An aspartate set among tyrosines is the most distinctive residue of this site: its negative charge gives a binder somewhere to place a positive one. The target is a glutaredoxin from Eubacteriales, a small protein of a family known for thiol-disulfide chemistry. The binder is a nanobody, which meets its target through three loops, CDR1 to CDR3. Everything below, structures and binding effects alike, was computed; nothing was measured.

Target sequence: MKSFKMFYMKGCPYCRTALRVLDELKETQEKYSSVEIELIEENEQPEIAGQYDYYHVPTVYVDERKVFETQPGDSEKVIRENLIRAFDLALD

Starting binder sequence: EVQLVESGGGLVQPGGSLRLSCVGSGRDVIYMRRGWYRQAPGQEPEFLARITYAGTATYADSVKGRFTISRDLAKSTVYLQMDYLKPEDTAVYYCNADRRSSGIDAWGQGTQVTVSS

Here is the predicted structure of the unmutated complex.
């Protein structure tokens, strides 16, 4: 199974949306329930976050490849669609 | 609380080289992404290079092949080696540090580089 890392920051509205959507997807989709998600708060674990080069959170890496980086203005729909894609990549 | 101090600027002839240094202090500075920018009078600041804690470097196309960013983690220092300098490289050079999505934490005060005969 491929690694799934999501970088986030406390207090970020996009991150709150992404965290909720992750829980919903794992709860409602049996195939995703087994995917182990490593959540990294960039200010609490700066030594891990420092290994990666991104500008916005949430940002998702699957097998150390960036597959989604949130952009200002992204809707919940965009975030959900990209998280689904990231899950599917992690299971591929 | 993060502080950055640039040094190594000066006057150099076209075709010459300079090495800039940026010493950092403060909490977590070694994990931060460090970068170099420059600004000539009346111009917008220009991104030149950045380096992550992992050592991954990214360059602006305008300086690729002539400038090299590196760092010494033990000294919390980031370097910019500038080779084959041209008069259009004349500017004040700034280093910075950022926490990625939290934005830029600090800028140095800048060091002047002048490329002239």
């Amino acid at each position: 199974m491929k690694s799934f890392k999501m970088f986030y920051m406390k207090g970020c509205p996009y991150c709150r949306t992404a965290l909720r959507v992750l829980d919903e997807l794992k709860e409602t989709q049996e195939k995703y329930s087994s995917v182990e998600i490593e959540l990294i708060e960039e200010n609490e674990q700066p030594e891990i976050a420092g290994q990666y080069d991104y500008y916005h959170v949430p940002t998702v890496y699957v097998d150390e490849r960036k597959v989604f980086e949130t952009q200002p203005g992204d809707s919940e729909k965009v975030i959900r669609e990209n998280l689904i894609r990231a899950f599917d990549l992690a299971l591929d | 609380e993060v502080q950055l101090v640039e040094s190594g600027g000066g006057l150099v002839q076209p075709g010459g080289s300079l090495r800039l240094s940026c010493v950092g202090s403060g909490r977590d500075v070694i994990y931060m992404r460090r970068g170099w920018y420059r600004q000539a009078p009346g111009q917008e600041p220009e991104f030149l290079a950045r380096i992550t804690y992992a050592g991954t470097a990214t360059y602006a196309d305008s300086v690729k092949g002539r400038f090299t960013i590196s760092r010494d983690l033990a000294k919390s220092t980031v370097y910019l080696q500038m080779d084959y300098l041209k008069p259009e490289d004349t500017a004040v050079y700034y280093c910075n540090a950022d926490r990625r999505s939290s934005g830029i934490d600090a800028w140095g005060q800048g060091t002047q580089v002048t490329v002239s005969s």

Both chains are numbered sequentially, so the nanobody numbers follow no antibody scheme. The aspartate is the target's D53. In the starting model, the binder's R33 (CDR1) and R50 (CDR2) both formed salt bridges with it, pairing opposite charges, and both lay against the target's Y55. The binder's T52 (CDR2) also touched D53. Nearby, the binder's Y31 (CDR1) covered the target's P46 and E47, while Y53 and A54 (CDR2) met the helical stretch around G50 and Q51. In CDR3, R100 rested on the target's A49 and Y54, and S101 and S102 hydrogen-bonded to its E42. This starting binder was the first baseline, and each design below was compared with the baseline of its moment.

The first design carried R33I/R50F. In this binder, the pair was predicted to reduce binding, so the baseline stayed. The two arginines had supplied both salt bridges to the target's D53. Isoleucine and phenylalanine carry no charge, so the loss probably reflects an aspartate left without partners. The variant had no reliable predicted pose, and the two effects cannot be separated.

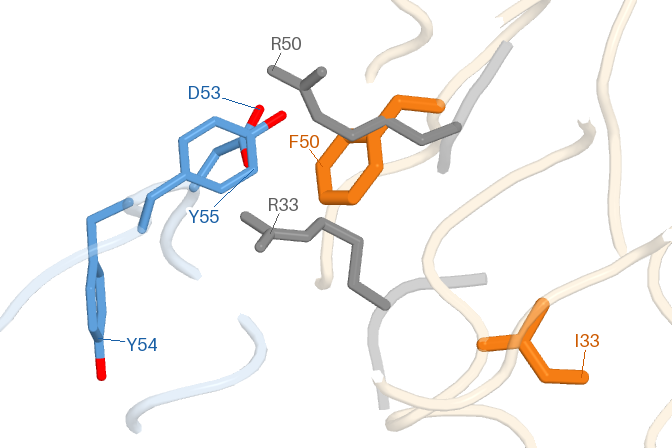
Close-up of R33I/R50F near the target's D53, Y54 and Y55, with the variant laid onto the earlier design's pose; the old side chains are gray, the new ones orange and the target's residues blue. Only one of the repeated predictions is pictured each time, with dashes for its possible hydrogen bonds; the text counts only contacts that most of the models share.

The second design combined T58R/S102L. The predicted outcome for engagement of the target was a loss, and neither substitution was kept. T58 (CDR2) had only grazed the target's D53, whereas S102 had hydrogen-bonded to E42 and N43 through its side chain and to E42 through its backbone. Leucine's side chain cannot hydrogen-bond, which may have contributed, but the new pose was uncertain and T58R was not tested apart.

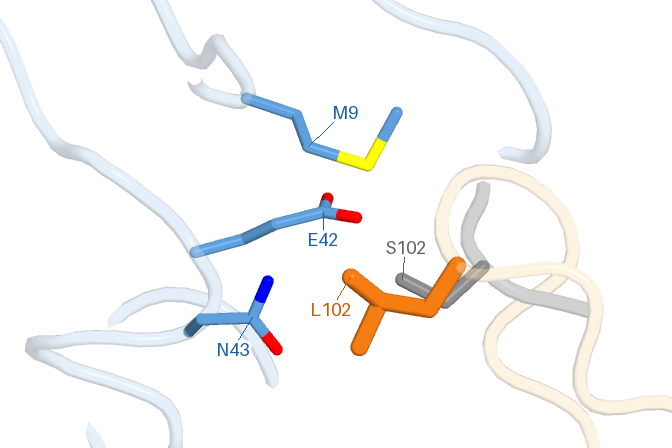
Close-up of S102L near the target's M9, E42 and N43.

The third design assessed T58K; the binder was predicted to outperform the running best and became the new baseline. The listed contact hardly changed: both threonine and lysine made only marginal contact with the target's D53. A reasonable inference is that lysine's positive charge favored the aspartate even without a close contact.

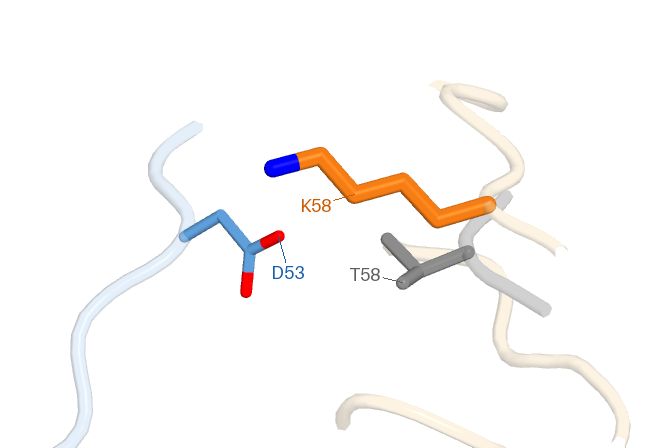
Close-up of T58K near the target's D53.

The next design joined A54K/D98E. With this pair, binding came out weaker than for the running best, by prediction, and the baseline held. K54 still lay against the target's Q51, and E98 (CDR3) touched Y55 as lightly as D98 had. R100 gained contacts with A49 and G50 but left Y55, and R33 lost its hydrogen bond to Y55. That weaker hold on Y55 may explain the result, though neither substitution was isolated here.

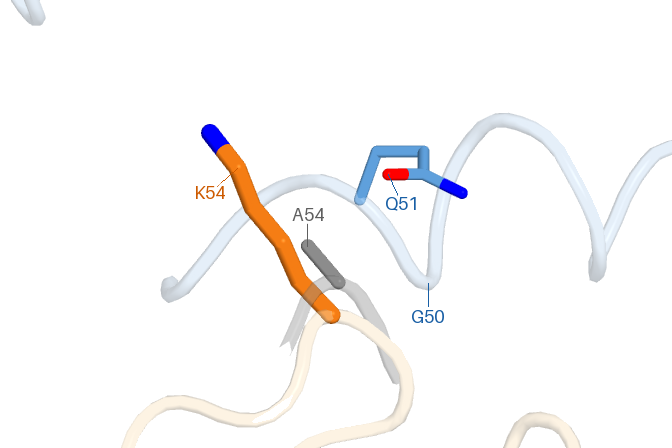
Close-up of A54K near the target's G50 and Q51.

A54K returned in the following design, now as A54K/R100P. The predicted consequence for complex formation with the target was a loss, and the pair was dropped. K54 again met the target's Q51, and P100 kept R100's contact with Y55. Elsewhere, however, R33 lost its hydrogen bonds to Y55 and to the backbone of Y54, and Y53 lost its contact with Q51. Those losses fit the prediction without showing which substitution caused them.

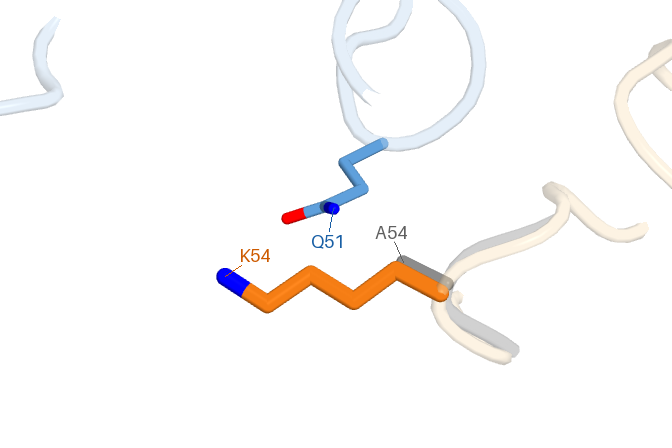
Close-up of A54K near the target's Q51.

Then came M32I/A54G/D98E. Grafting these onto the baseline was predicted to loosen its grip on the target, so they were not carried forward. M32 (CDR1) had no steady target contact, before or after. G54 exchanged A54's contact with Q51 for a backbone-to-backbone hydrogen bond with G50, and E98 sat more firmly against Y55. R33 again lost its hydrogen bond to Y55, which may have outweighed those gains.

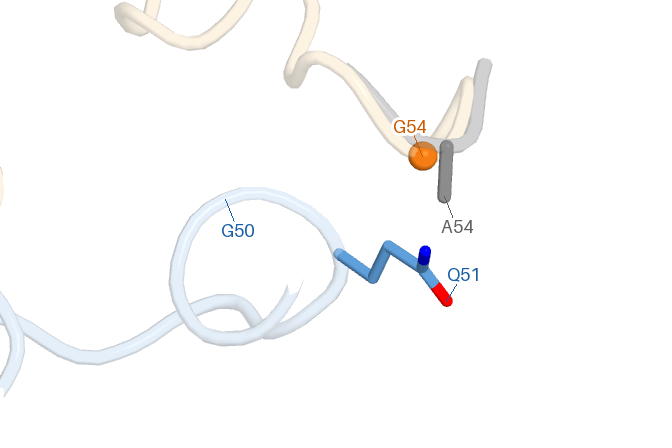
Close-up of A54G near the target's G50 and Q51.

The next design carried D28V/R100F/S102W. In this binder, the trio was predicted to reduce binding by a large margin, and the baseline stayed. D28 (CDR1) had touched the target's P46, R100 had lain against Y55, and S102 had hydrogen-bonded to E42 and N43. No dependable pose emerged. Replacing a small serine with bulky tryptophan could have crowded the CDR3 contact, but the trio offers no way to apportion blame.

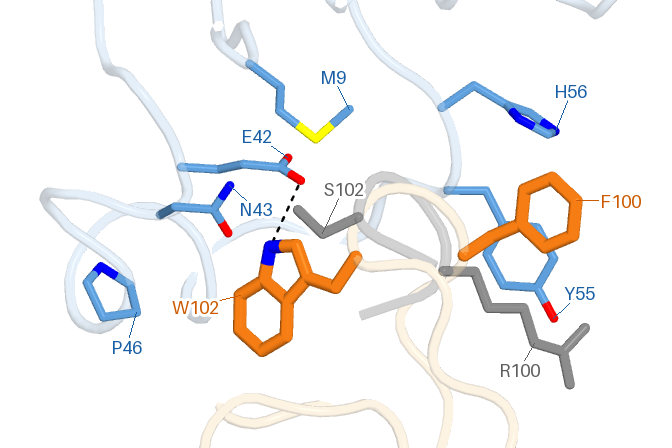
Close-up of R100F/S102W near the target's M9, E42, N43, P46, Y55 and H56.

D98E was next tried alone. The predicted outcome for engagement of the target was a loss, so D98 remained. Both acids made only slight contact with the target's Y55. R100 moved from Y55 to G50 and Y54, S101 gained a backbone hydrogen bond to E42, and R33 lost its hydrogen bond to Y55. Since the charge was unchanged, the likeliest inference is that glutamate's extra length disturbed its neighbors.

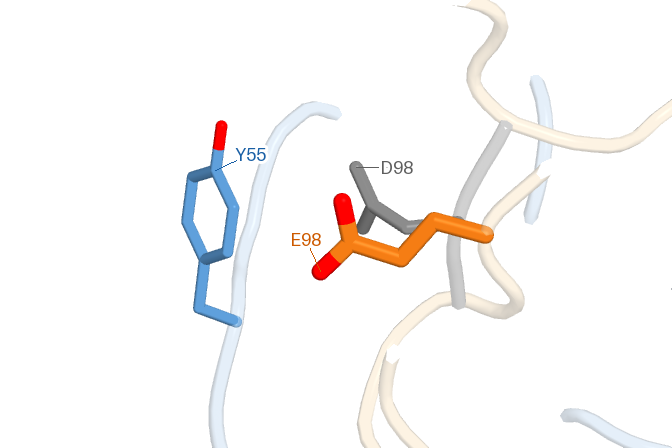
Close-up of D98E near the target's Y55.

The following design assessed Y31R/T52A/Y53L; the binder was predicted to underperform the running best by a wide margin, and nothing was kept. Y31 had covered the target's P46 and E47, T52 had touched D53, and Y53 had met G50 and Q51. Two aromatic side chains disappeared at once, which probably weakened the contact with the helical stretch. The pose was unreliable, and the three effects remain tangled.

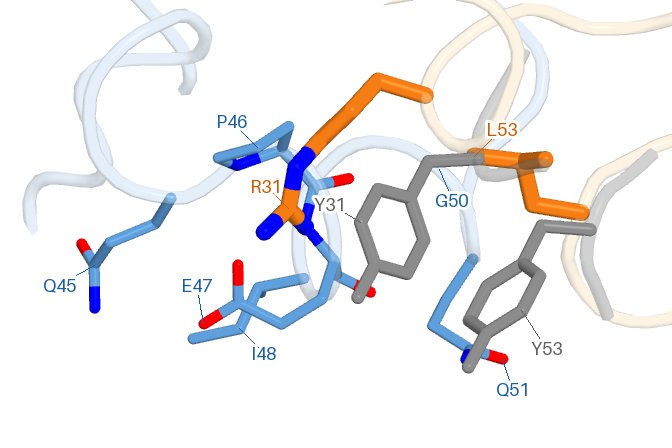
Close-up of Y31R/Y53L near the target's Q45, P46, E47, I48, G50 and Q51, with the variant laid onto the earlier design's pose.

D28L/Y31K/A54S followed. With this trio, binding came out far weaker than for the running best, as modelled, and the baseline was unchanged. D28 and Y31 had both touched the target's P46, and A54 had touched Q51. Lysine could in principle attract the target's E47, but it lacks tyrosine's flat aromatic ring, perhaps the greater loss. Without a trustworthy pose, that remains a guess.

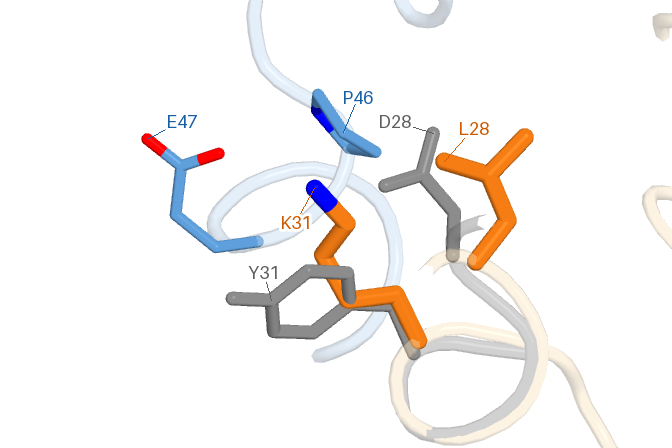
Close-up of D28L/Y31K near the target's P46 and E47, with the variant laid onto the earlier design's pose.

The next design tested T52R alone. The predicted consequence for complex formation with the target was a large loss, and T52 was retained. Threonine had rested against D53, an apparently inviting partner for arginine. Yet arginine is much larger, and the likely inference is that its bulk did not fit where threonine had. No dependable pose was available to check this.

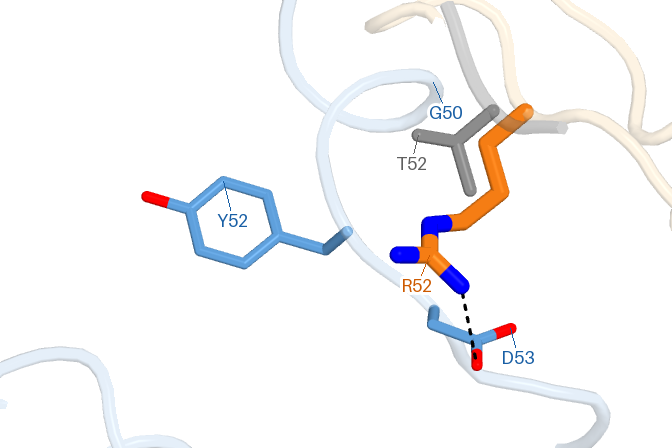
Close-up of T52R near the target's G50, Y52 and D53.

Y31I/R33H/K58R came next. Grafting this trio onto the baseline was predicted to loosen its grip on the target severely, so it was set aside. R33 had combined a salt bridge to D53 with hydrogen bonds to Y55 and the backbone of Y54. Histidine is shorter and mostly uncharged at neutral pH, so it probably replaced that role poorly. The pose was uncertain, and Y31I and K58R may also have mattered.

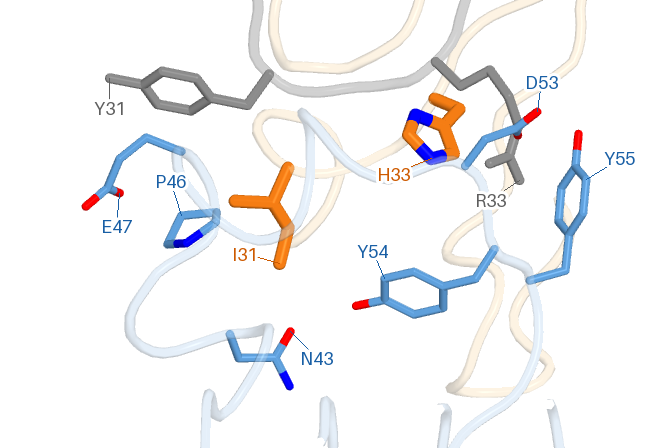
Close-up of Y31I/R33H near the target's N43, P46, E47, D53, Y54 and Y55.

The next design paired T52I/R100P. In this binder, the pair was predicted to reduce binding, and the baseline stayed. I52 still rested on the target's D53, and P100 still lay against Y55. But R33 and R50 both lost hydrogen bonds to Y55, and S101 lost contact with Y54. The weaker polar hold on Y55 fits the loss, without assigning it to either substitution.

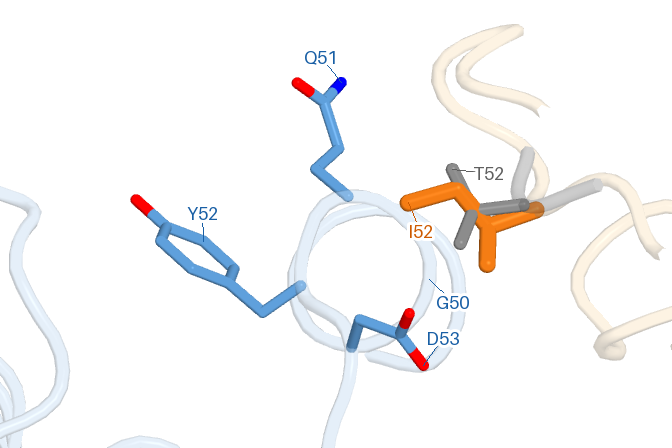
Close-up of T52I near the target's G50, Q51, Y52 and D53.

D28G/Y31F/K58D followed. The predicted outcome for engagement of the target was a heavy loss, and none of the three was adopted. Phenylalanine keeps tyrosine's ring but lacks its hydroxyl. K58D put a negative charge near the target's negative D53, where repulsion is a plausible contributor. The pose was unreliable, so the trio's effect cannot be divided.

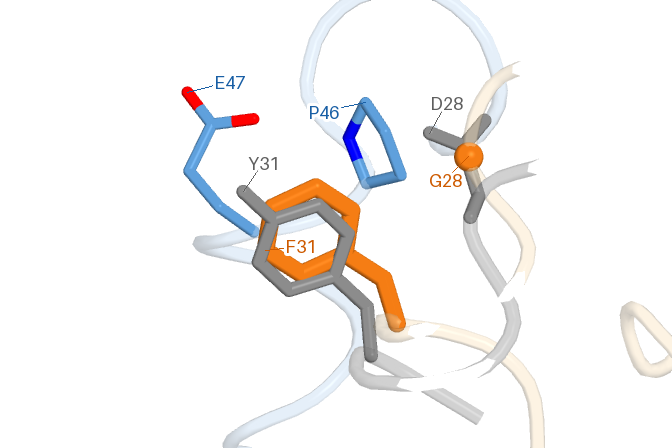
Close-up of D28G/Y31F near the target's P46 and E47.

The following design assessed T52I/T56D; the binder was predicted to outperform the running best and became the new baseline. I52 kept the contact with the target's D53, while position 56 (CDR2) had no steady target contact with either residue. A54 gained a backbone-to-backbone hydrogen bond with G50, though R50 lost its bond to Y55. The firmer backbone contact may have helped, but the substitutions were not separated.

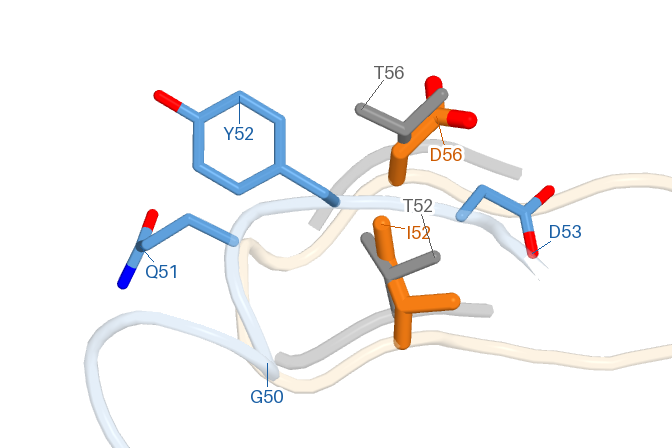
Close-up of T52I/T56D near the target's G50, Q51, Y52 and D53.

On this new baseline came Y53W/R100Q. With this pair, binding came out far weaker than for the running best, by prediction, and Y53 and R100 stayed. W53 kept its contacts with E47, G50 and Q51 and added hydrogen bonds to the backbones of E47 and G50. Q100 reached A49, Y54 and the backbone of Y52. Against these gains, A54 lost its hydrogen bond with G50 and R33 its bond to Y55. The contacts alone do not explain so large a drop.

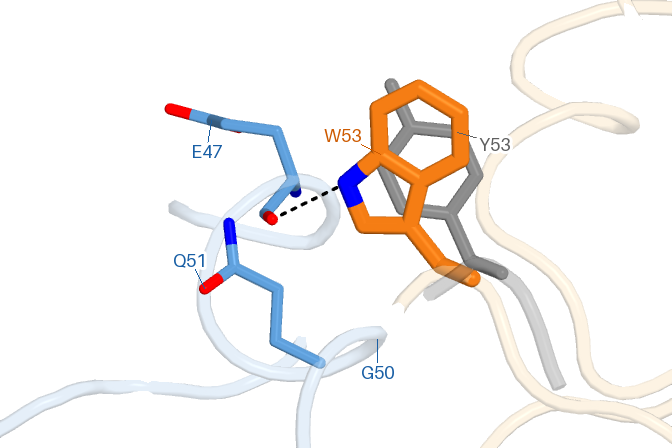
Close-up of Y53W near the target's E47, G50 and Q51.

S101Q was then tried alone. The predicted consequence for complex formation with the target was a loss, so serine remained. S101 had hydrogen-bonded to E42 and touched Y54, H56 and V57. Q101 instead bonded to H56 and the backbone of V57, while keeping the backbone bond with Y55. It gave up E42, and R33 lost both its hydrogen bonds. Glutamine's greater length probably shifted the loop away from its earlier fit.

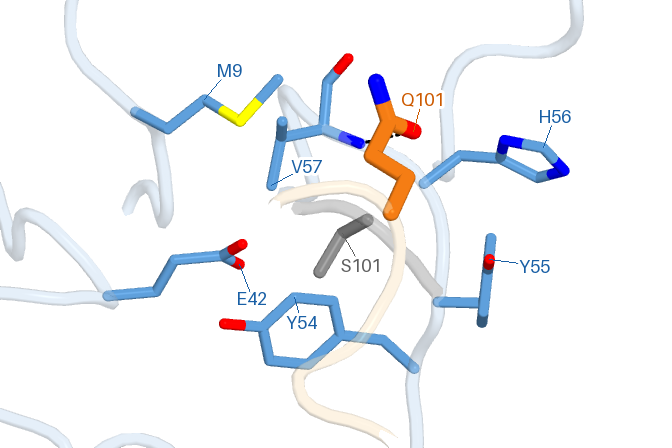
Close-up of S101Q near the target's M9, E42, Y54, Y55, H56 and V57.

The next design joined A54S/R100Y/S101T. Grafting the trio onto the baseline was predicted to loosen its grip on the target greatly, and it was not kept. S54 retained Q51 but lost the backbone bond with G50. Y100 moved from Y55 to A49, G50 and Y54. T101 preserved the side-chain hydrogen bond to E42 but lost the backbone bond with Y55. The lost backbone bonds may have contributed, yet they hardly account for the size of the drop.

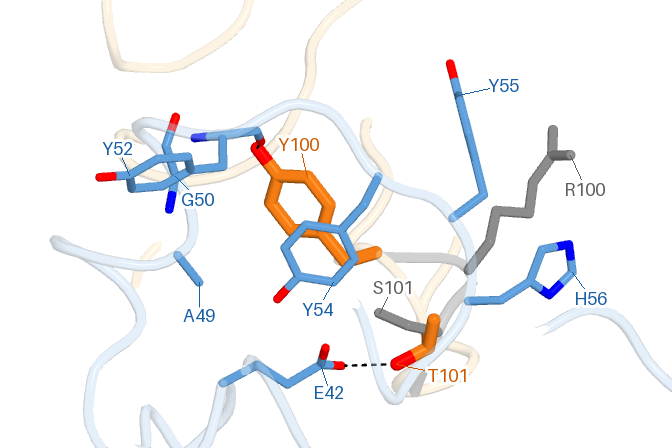
Close-up of R100Y/S101T near the target's E42, A49, G50, Y52, Y54, Y55 and H56.

The last design combined A54K/D98E/R100P. In this binder, the trio was predicted to boost binding, and it became the baseline. K54 kept A54's contacts with G50 and Q51, P100 shifted from Y55 to E42 and Y54, R50 regained its hydrogen bond to Y55, and S101 gained a backbone bond to E42. R33 lost its salt bridge to D53. All three substitutions had appeared in losing designs on the earlier baseline, so their value seems to depend on context; the contacts do not show why.

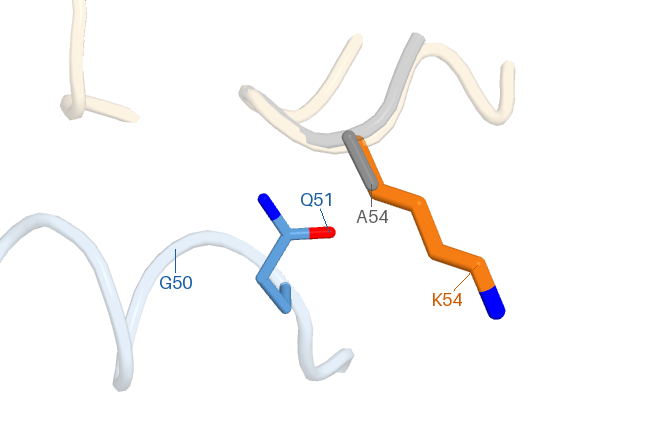
Close-up of A54K near the target's G50 and Q51.

That design was the overall best, predicted to bind far more strongly than the start. It carried T52I/A54K/T56D/T58K/D98E/R100P.

Final binder sequence: EVQLVESGGGLVQPGGSLRLSCVGSGRDVIYMRRGWYRQAPGQEPEFLARIIYKGDAKYADSVKGRFTISRDLAKSTVYLQMDYLKPEDTAVYYCNAERPSSGIDAWGQGTQVTVSS

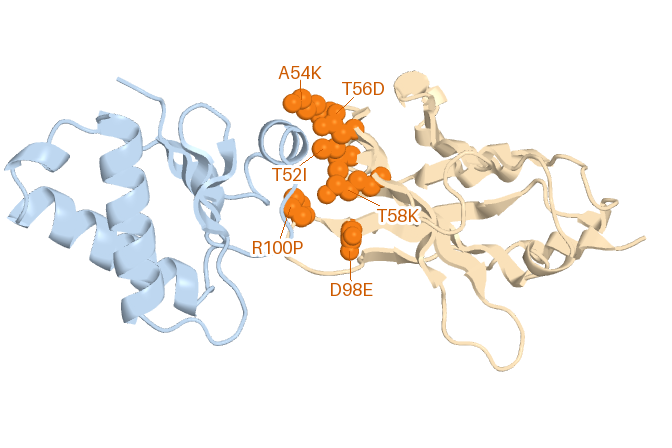
The whole final complex, with the target in pale blue, the binder in pale orange and the side chains that differ from the start shown as orange spheres.

For this target, the predictions favored positive charge around D53. In the final model, R50 and K58 formed salt bridges with it, while R33 held Y55 and the backbone of Y54. T58K was the clearest single gain. Charge alone was not enough, though: T52R failed badly in the predictions, whereas the modest, uncharged I52 belonged to a successful pair.

Beside the helical stretch, the predictions favored keeping tyrosines at 31 and 53, the first over P46 and E47, the second over E47, G50 and Q51. Every replacement there fell in a losing group, although none was tested alone. At position 54, lysine was tolerated in the final context, where its backbone still bonded to G50.

In CDR3, a small serine at 101 suited E42, H56 and V57; glutamine was predicted to be worse on its own. Bulky replacements at 102 appeared only in losing groups, so caution there is sensible but unproven. E98 and P100 were favored only in the final combination, and D98E alone was predicted to do harm. The predictions therefore favored avoiding lost charge near D53, oversized side chains at 52 and 101, and the assumption that a substitution keeps its value when its neighbors change.